Engineer: The target is the transcriptional regulator MntR: MPTPSMEDYIEKIYSLIETKGYARVSDIADELFVHPSSVTKMVQKLDKDEYLIYEKYRGLILTPKGTQMGKRLLERHALLESFLSIIGVDPSHIYHDVEGIEHHLSWNSIDRIGDVVQFFENHPDALKTLKAMETTKPETKE

The starting minibinder is: QRITREQARRIRRSLRNLLEEDPSEAAYQDFLALLRKRLGPAFENDRELQRELREIYREYASR

The predicted pose of the binder on its target:
């Protein structure tokens, strides 16, 4: 399984390829706020683990494994934001809370959270009932 | 120019990844220097981000 650092690289590479059509070492370094030498080392590791193919002088290409993971990682972040919003978390906390948990959940847990989000999207009456619970509780001090 | 929420998220993540490998103050100060060079006033004026980065460093330095 990729480490959190490997996930950050895969996610960024996927995003760059989707928006620009390519991902250069210098673009990755700028976007991730790391030195270019760190990017080269990580890209070689990702190549070894078959997330991408790195050819000196020709650039890098995500494998099907890397593409699927990159898409899944972007969707994970958005899903967790949606989940916290649906259950009523104050928007001012959502970024911090997603950042704190997104690398620490199993994919099984992410999938079940996805099911919960889909359930409430498909059952507005249930969402209304859930949100009504907020009016029966005193405001928390946080 | 201002640091966007996505950029700030990435900056915090990159510092955590760095400190997992090297929790030294030297590594932390080098990271701040990188941000100053690349972001200039946008970073210098973002006191909230600077506070958050310091908190992250202290978290790793106490391990």

Where do they meet?

Analyst: Binder helix 1 lies against a largely acidic target surface that includes D8, E11, K12, E99 and E102. Both helix 1 and helix 2 reach the target's hydrophobic L32, F33 and V34 patch. All structures and binding outcomes here are computed, with no measurement behind them.

Engineer: With that design as the baseline, classify the binder replacement R38A as affinity-enhancing, affinity-reducing or neutral.

Analyst: Affinity-reducing, by prediction. R38 on helix 2 forms a salt bridge with target D30 and hydrogen bonds to the backbone of target A29 and V34. Alanine can do neither, which may explain why this design has no reliable placement.

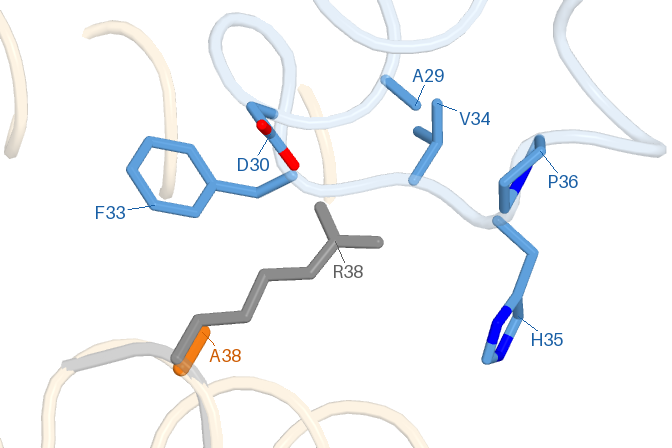
R38A near target A29, D30 and V34, with the old side chain gray, the new one orange and target residues blue. Only one of the repeated predictions is pictured each time, with dashes for its possible hydrogen bonds; the discussion ignores those that don't recur across predictions.

Engineer: Consider I11H. Does it raise, lower or preserve binding?

Analyst: It is predicted to lower it. I11 on helix 1 rests against target F33, and the more polar histidine probably suits that ring less well. Its own contacts are uncertain.

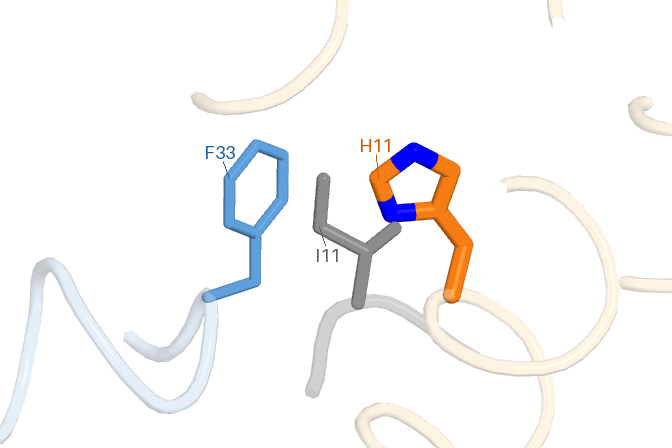
I11H beside target F33.

Engineer: Would Q7Y tighten or loosen the grip?

Analyst: Loosen it, as modelled. Q7 on helix 1 only grazes target F33, and the tyrosine design finds no dependable pose, so the contacts don't explain the loss.

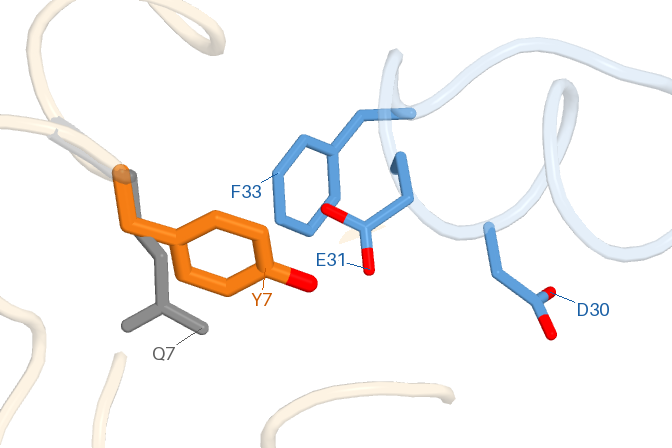
Q7Y near target D30, E31 and F33.

Engineer: Is R10I with S14A harmful or helpful to the complex?

Analyst: Neither; the prediction is roughly neutral, and the baseline stays. On helix 1, R10 pairs with target D8 and E11 but sits near the positive target K12, while S14 hydrogen-bonds to the backbone of target L32. Losing those bonds may be offset by losing the repulsion, though the new arrangement is uncertain.

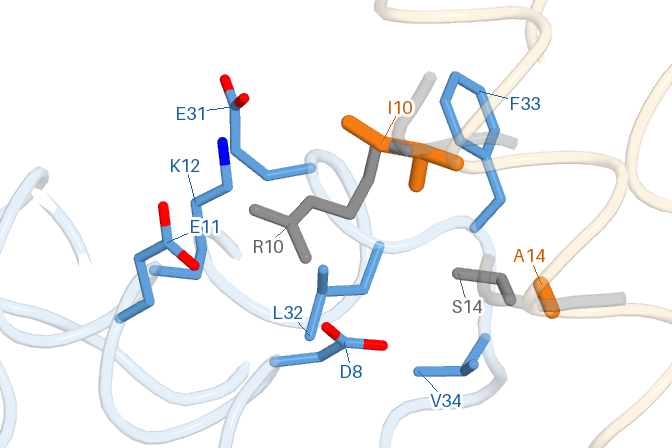
R10I and S14A near target D8, E11, K12 and L32.

Engineer: Does R10D make this a better binder?

Analyst: Yes, a far better one by prediction, and it becomes the baseline. Aspartate gives up the salt bridges to target D8 and E11 but forms one with target K12, while binder R13 picks up target E11. Turning repulsion into attraction seems to outweigh sitting near the negative target E31.

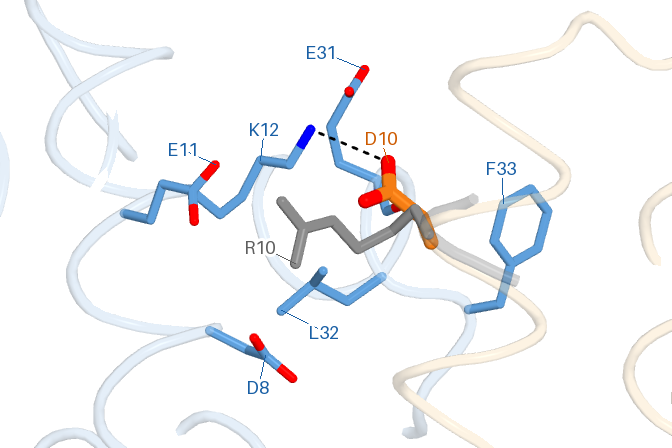
R10D among target D8, E11, K12 and E31.

Engineer: Is this binder improved by R13K?

Analyst: It appears not; predicted binding worsens sharply. R13 on helix 1 bridges target D8 and E11, whereas lysine pairs with target D8 and E102. The charge is unchanged, so arginine's reach and broad hydrogen-bonding tip probably matter.

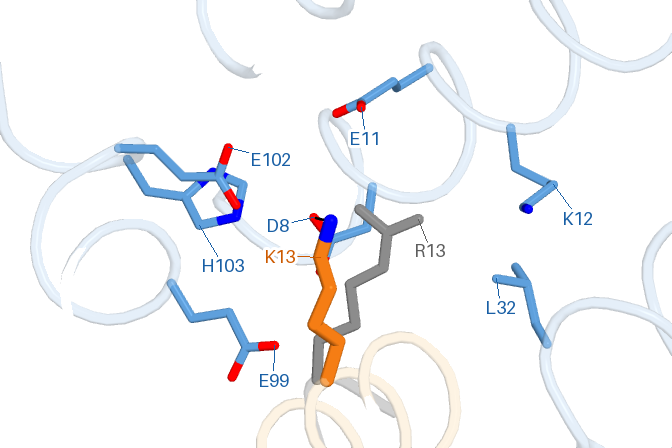
R13K among target D8, E11, E99 and E102.

Engineer: How would you classify the effect of D10S with N17H on affinity?

Analyst: As an expected reduction. Serine touches target F33 but loses the salt bridge to target K12. Farther along helix 1, histidine keeps N17's hydrogen bond to target D8 and adds packing against target P4. Binder R5 also loses its bond to target Y95. Neither replacement can be blamed alone.

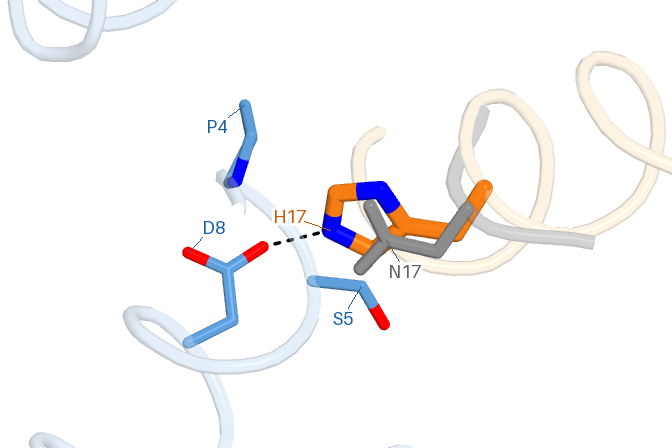
N17H near target P4, S5 and D8.

Engineer: Does N17R raise, lower or preserve binding?

Analyst: Lowers it, in the model. Arginine turns the hydrogen bond with target D8 into a salt bridge and reaches target H103. However, binder D10 and L34 lose their packing against target L32 and V34, respectively. The longer side chain may disturb the fit elsewhere.

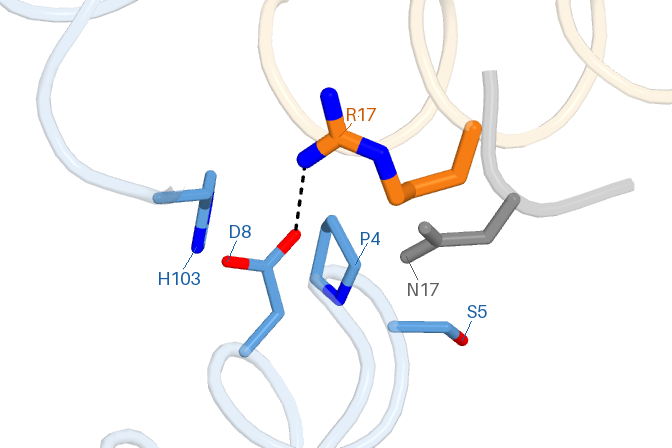
N17R near target P4, S5, D8 and H103.

Engineer: Would R13S with L35F tighten or loosen the grip?

Analyst: It is expected to loosen it greatly, and no convincing pose emerges. Serine cannot supply R13's salt bridges to target D8 and E11, and phenylalanine adds bulk where L35 on helix 2 meets target F33. Either could contribute.

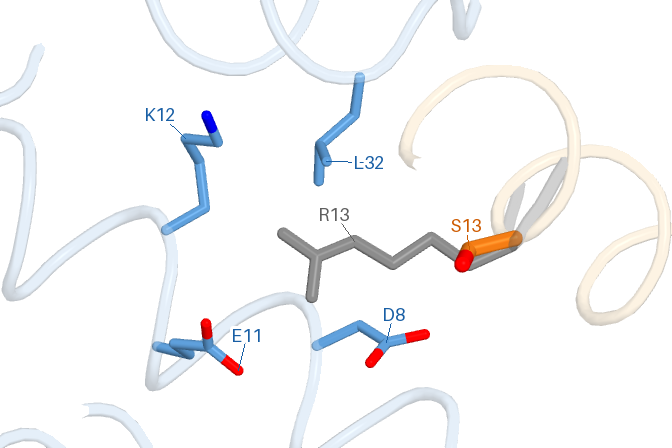
R13S near target D8, E11 and K12.

Engineer: Is R5M with R12K harmful or helpful?

Analyst: Very harmful, by prediction. On helix 1, R5 packs against and hydrogen-bonds to target Y95, and R12 pairs with target E99. Neither new side chain holds a lasting contact, although lysine keeps the charge. Their separate costs are unknown.

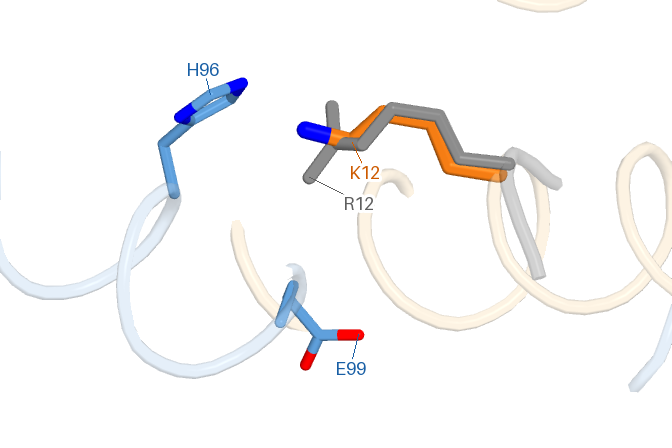
R12K near target H96 and E99.

Engineer: Does N17S make a better binder?

Analyst: No, a far worse one, as computed. Serine hydrogen-bonds to target S5 instead of target D8, and binder R38 trades its backbone bonds at target A29 and V34 for one at target D30. With larger residues also faring poorly, asparagine's length seems well matched here.

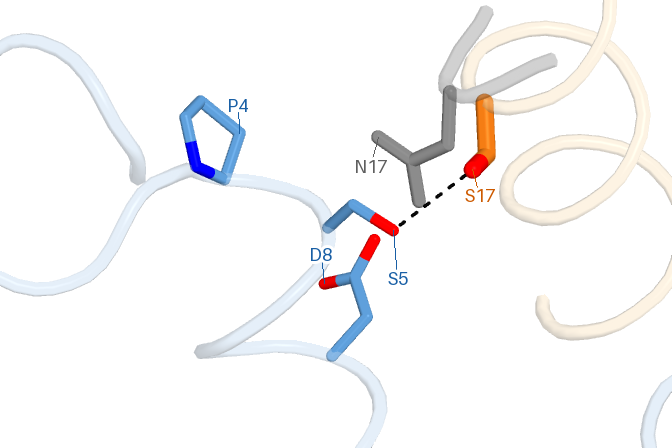
N17S near target P4, S5 and D8.

Engineer: Is the binder improved by Q7F with R38E?

Analyst: It appears not; modelled binding is much worse, with no settled placement. Glutamate cannot donate R38's hydrogen bonds to the target backbone and may repel target D30. Phenylalanine puts a ring where Q7 merely brushes target F33, and may share the blame.

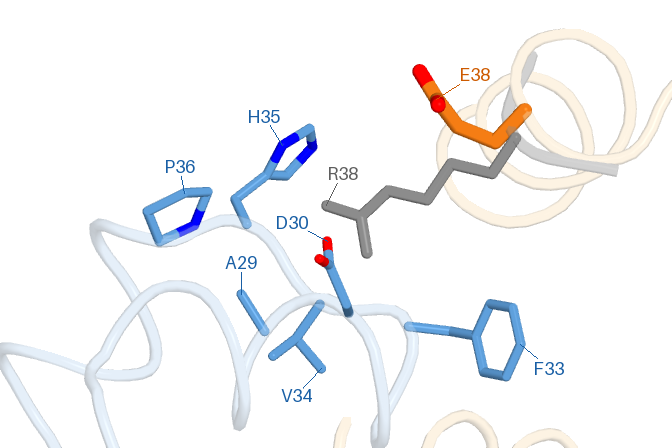
R38E near target A29, D30, F33 and V34.

Engineer: Classify R13Y as affinity-enhancing, affinity-reducing or neutral.

Analyst: Affinity-reducing, in the prediction. Tyrosine lies against target D8, E99, E102 and H103 and makes hydrogen bonds, but forfeits the salt bridges to target D8 and E11. Broader contact apparently cannot replace arginine on this acidic surface.

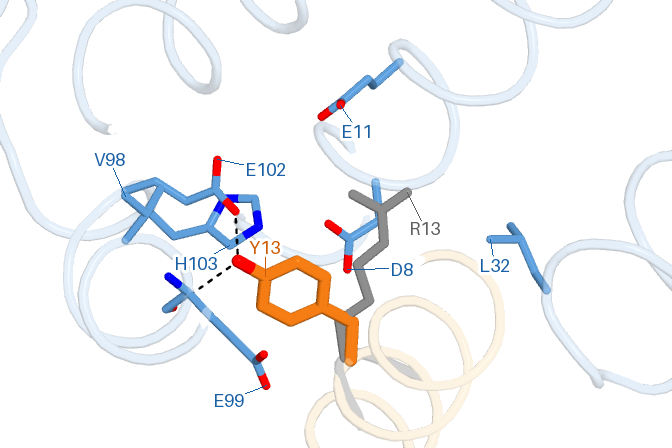
R13Y among target D8, E99, E102 and H103.

Engineer: Consider F31K. Does it raise, lower or preserve binding?

Analyst: It is predicted to raise it, and joins D10 in the baseline. F31 on helix 2 scarcely reaches target F33, whereas lysine hydrogen-bonds to that residue's backbone. A flexible donor seems more useful at this loop than a loosely placed ring. Binder D10 also shifts its packing from target L32 to F33.

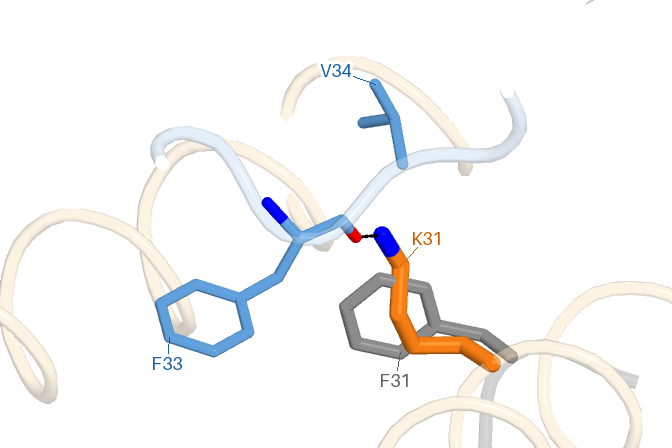
F31K beside target F33 and V34.

Engineer: Would D10W with L34S tighten or loosen the grip?

Analyst: Tighten it, as modelled, so both enter the baseline. Tryptophan loses the salt bridge but spreads across target D8, E11, K12, L32 and F33. On helix 2, serine gives up L34's packing against target V34 and H35. Binder S14 and D30 lose hydrogen bonds, while binder R38 gains contact with target D30 and F33. The broad ring plausibly compensates for the losses, but neither replacement is tested alone.

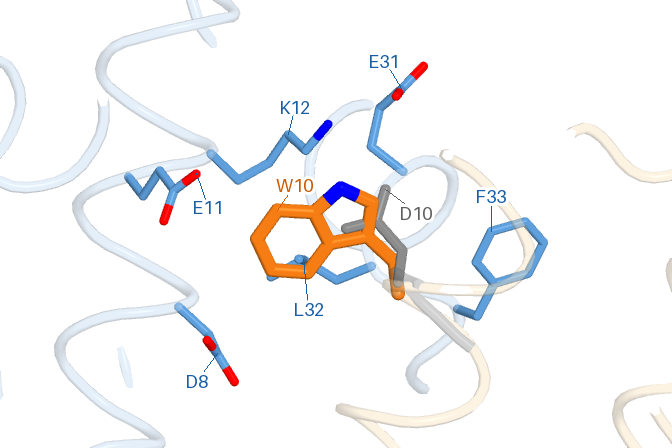
D10W among target D8, E11, K12, L32 and F33.

Engineer: Is S14F with R38M harmful or helpful?

Analyst: Strongly harmful, by prediction, leaving no trustworthy pose. Methionine cannot keep R38's salt bridge and backbone bond to target D30. Phenylalanine may also crowd target L32, F33 and V34, which the small S14 only skims.

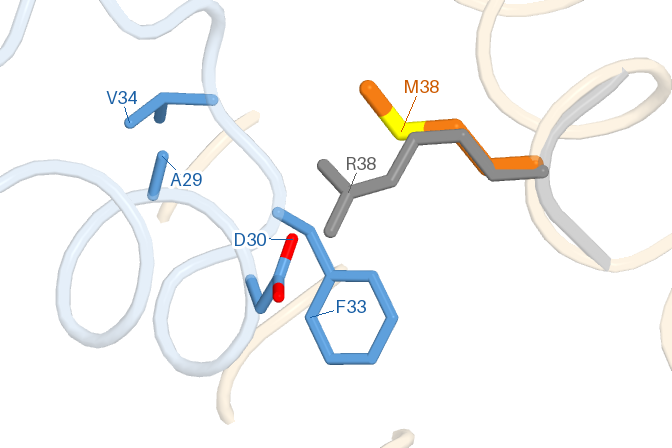
R38M near target A29, D30, F33 and V34.

Engineer: Does R13N make this a better binder?

Analyst: No, it is expected to be far worse. R13 packs against target D8 and pairs with its charge. The short, neutral asparagine keeps no stable contact and the binder sits differently, suggesting that R13 helps set its position.

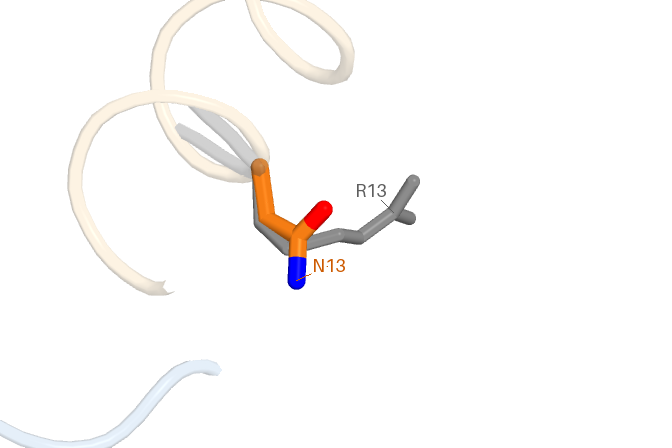
R13N, with the earlier binder laid onto the new pose.

Engineer: Which design comes out best overall?

Analyst: The one carrying R10W, F31K and L34S relative to the start, with a confidently modelled interface and far better predicted binding: QRITREQARWIRRSLRNLLEEDPSEAAYQDKLASLRKRLGPAFENDRELQRELREIYREYASR

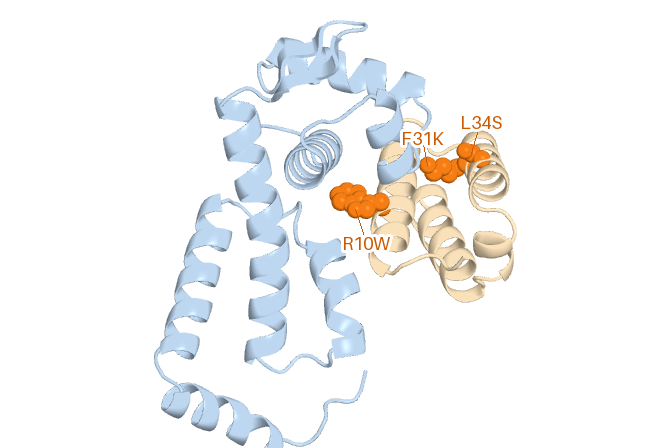
The final complex, with the target pale blue, the binder pale orange and the changed side chains as orange spheres.

Engineer: What does this target want from a binder?

Analyst: The predictions favor arginines along helix 1 facing the target's acids: binder R13 at target D8, R12 at target E99, and R9, never varied, at target E11 and E102. Binder R5 rests on target Y95, and binder N17 offers target D8 a medium-length hydrogen-bond donor. Binder position 10, beside target K12, does better with aspartate than arginine, and better still with tryptophan when paired with L34S.

Around target F33, they favor hydrophobic packing from binder I11, L35 and L39, a backbone hydrogen bond from binder K31, and binder R38 holding target D30. On the binder, they disfavor replacing R13, even with lysine, removing R38's positive charge, resizing N17, placing histidine at position 11 or adding an aromatic ring at position 7.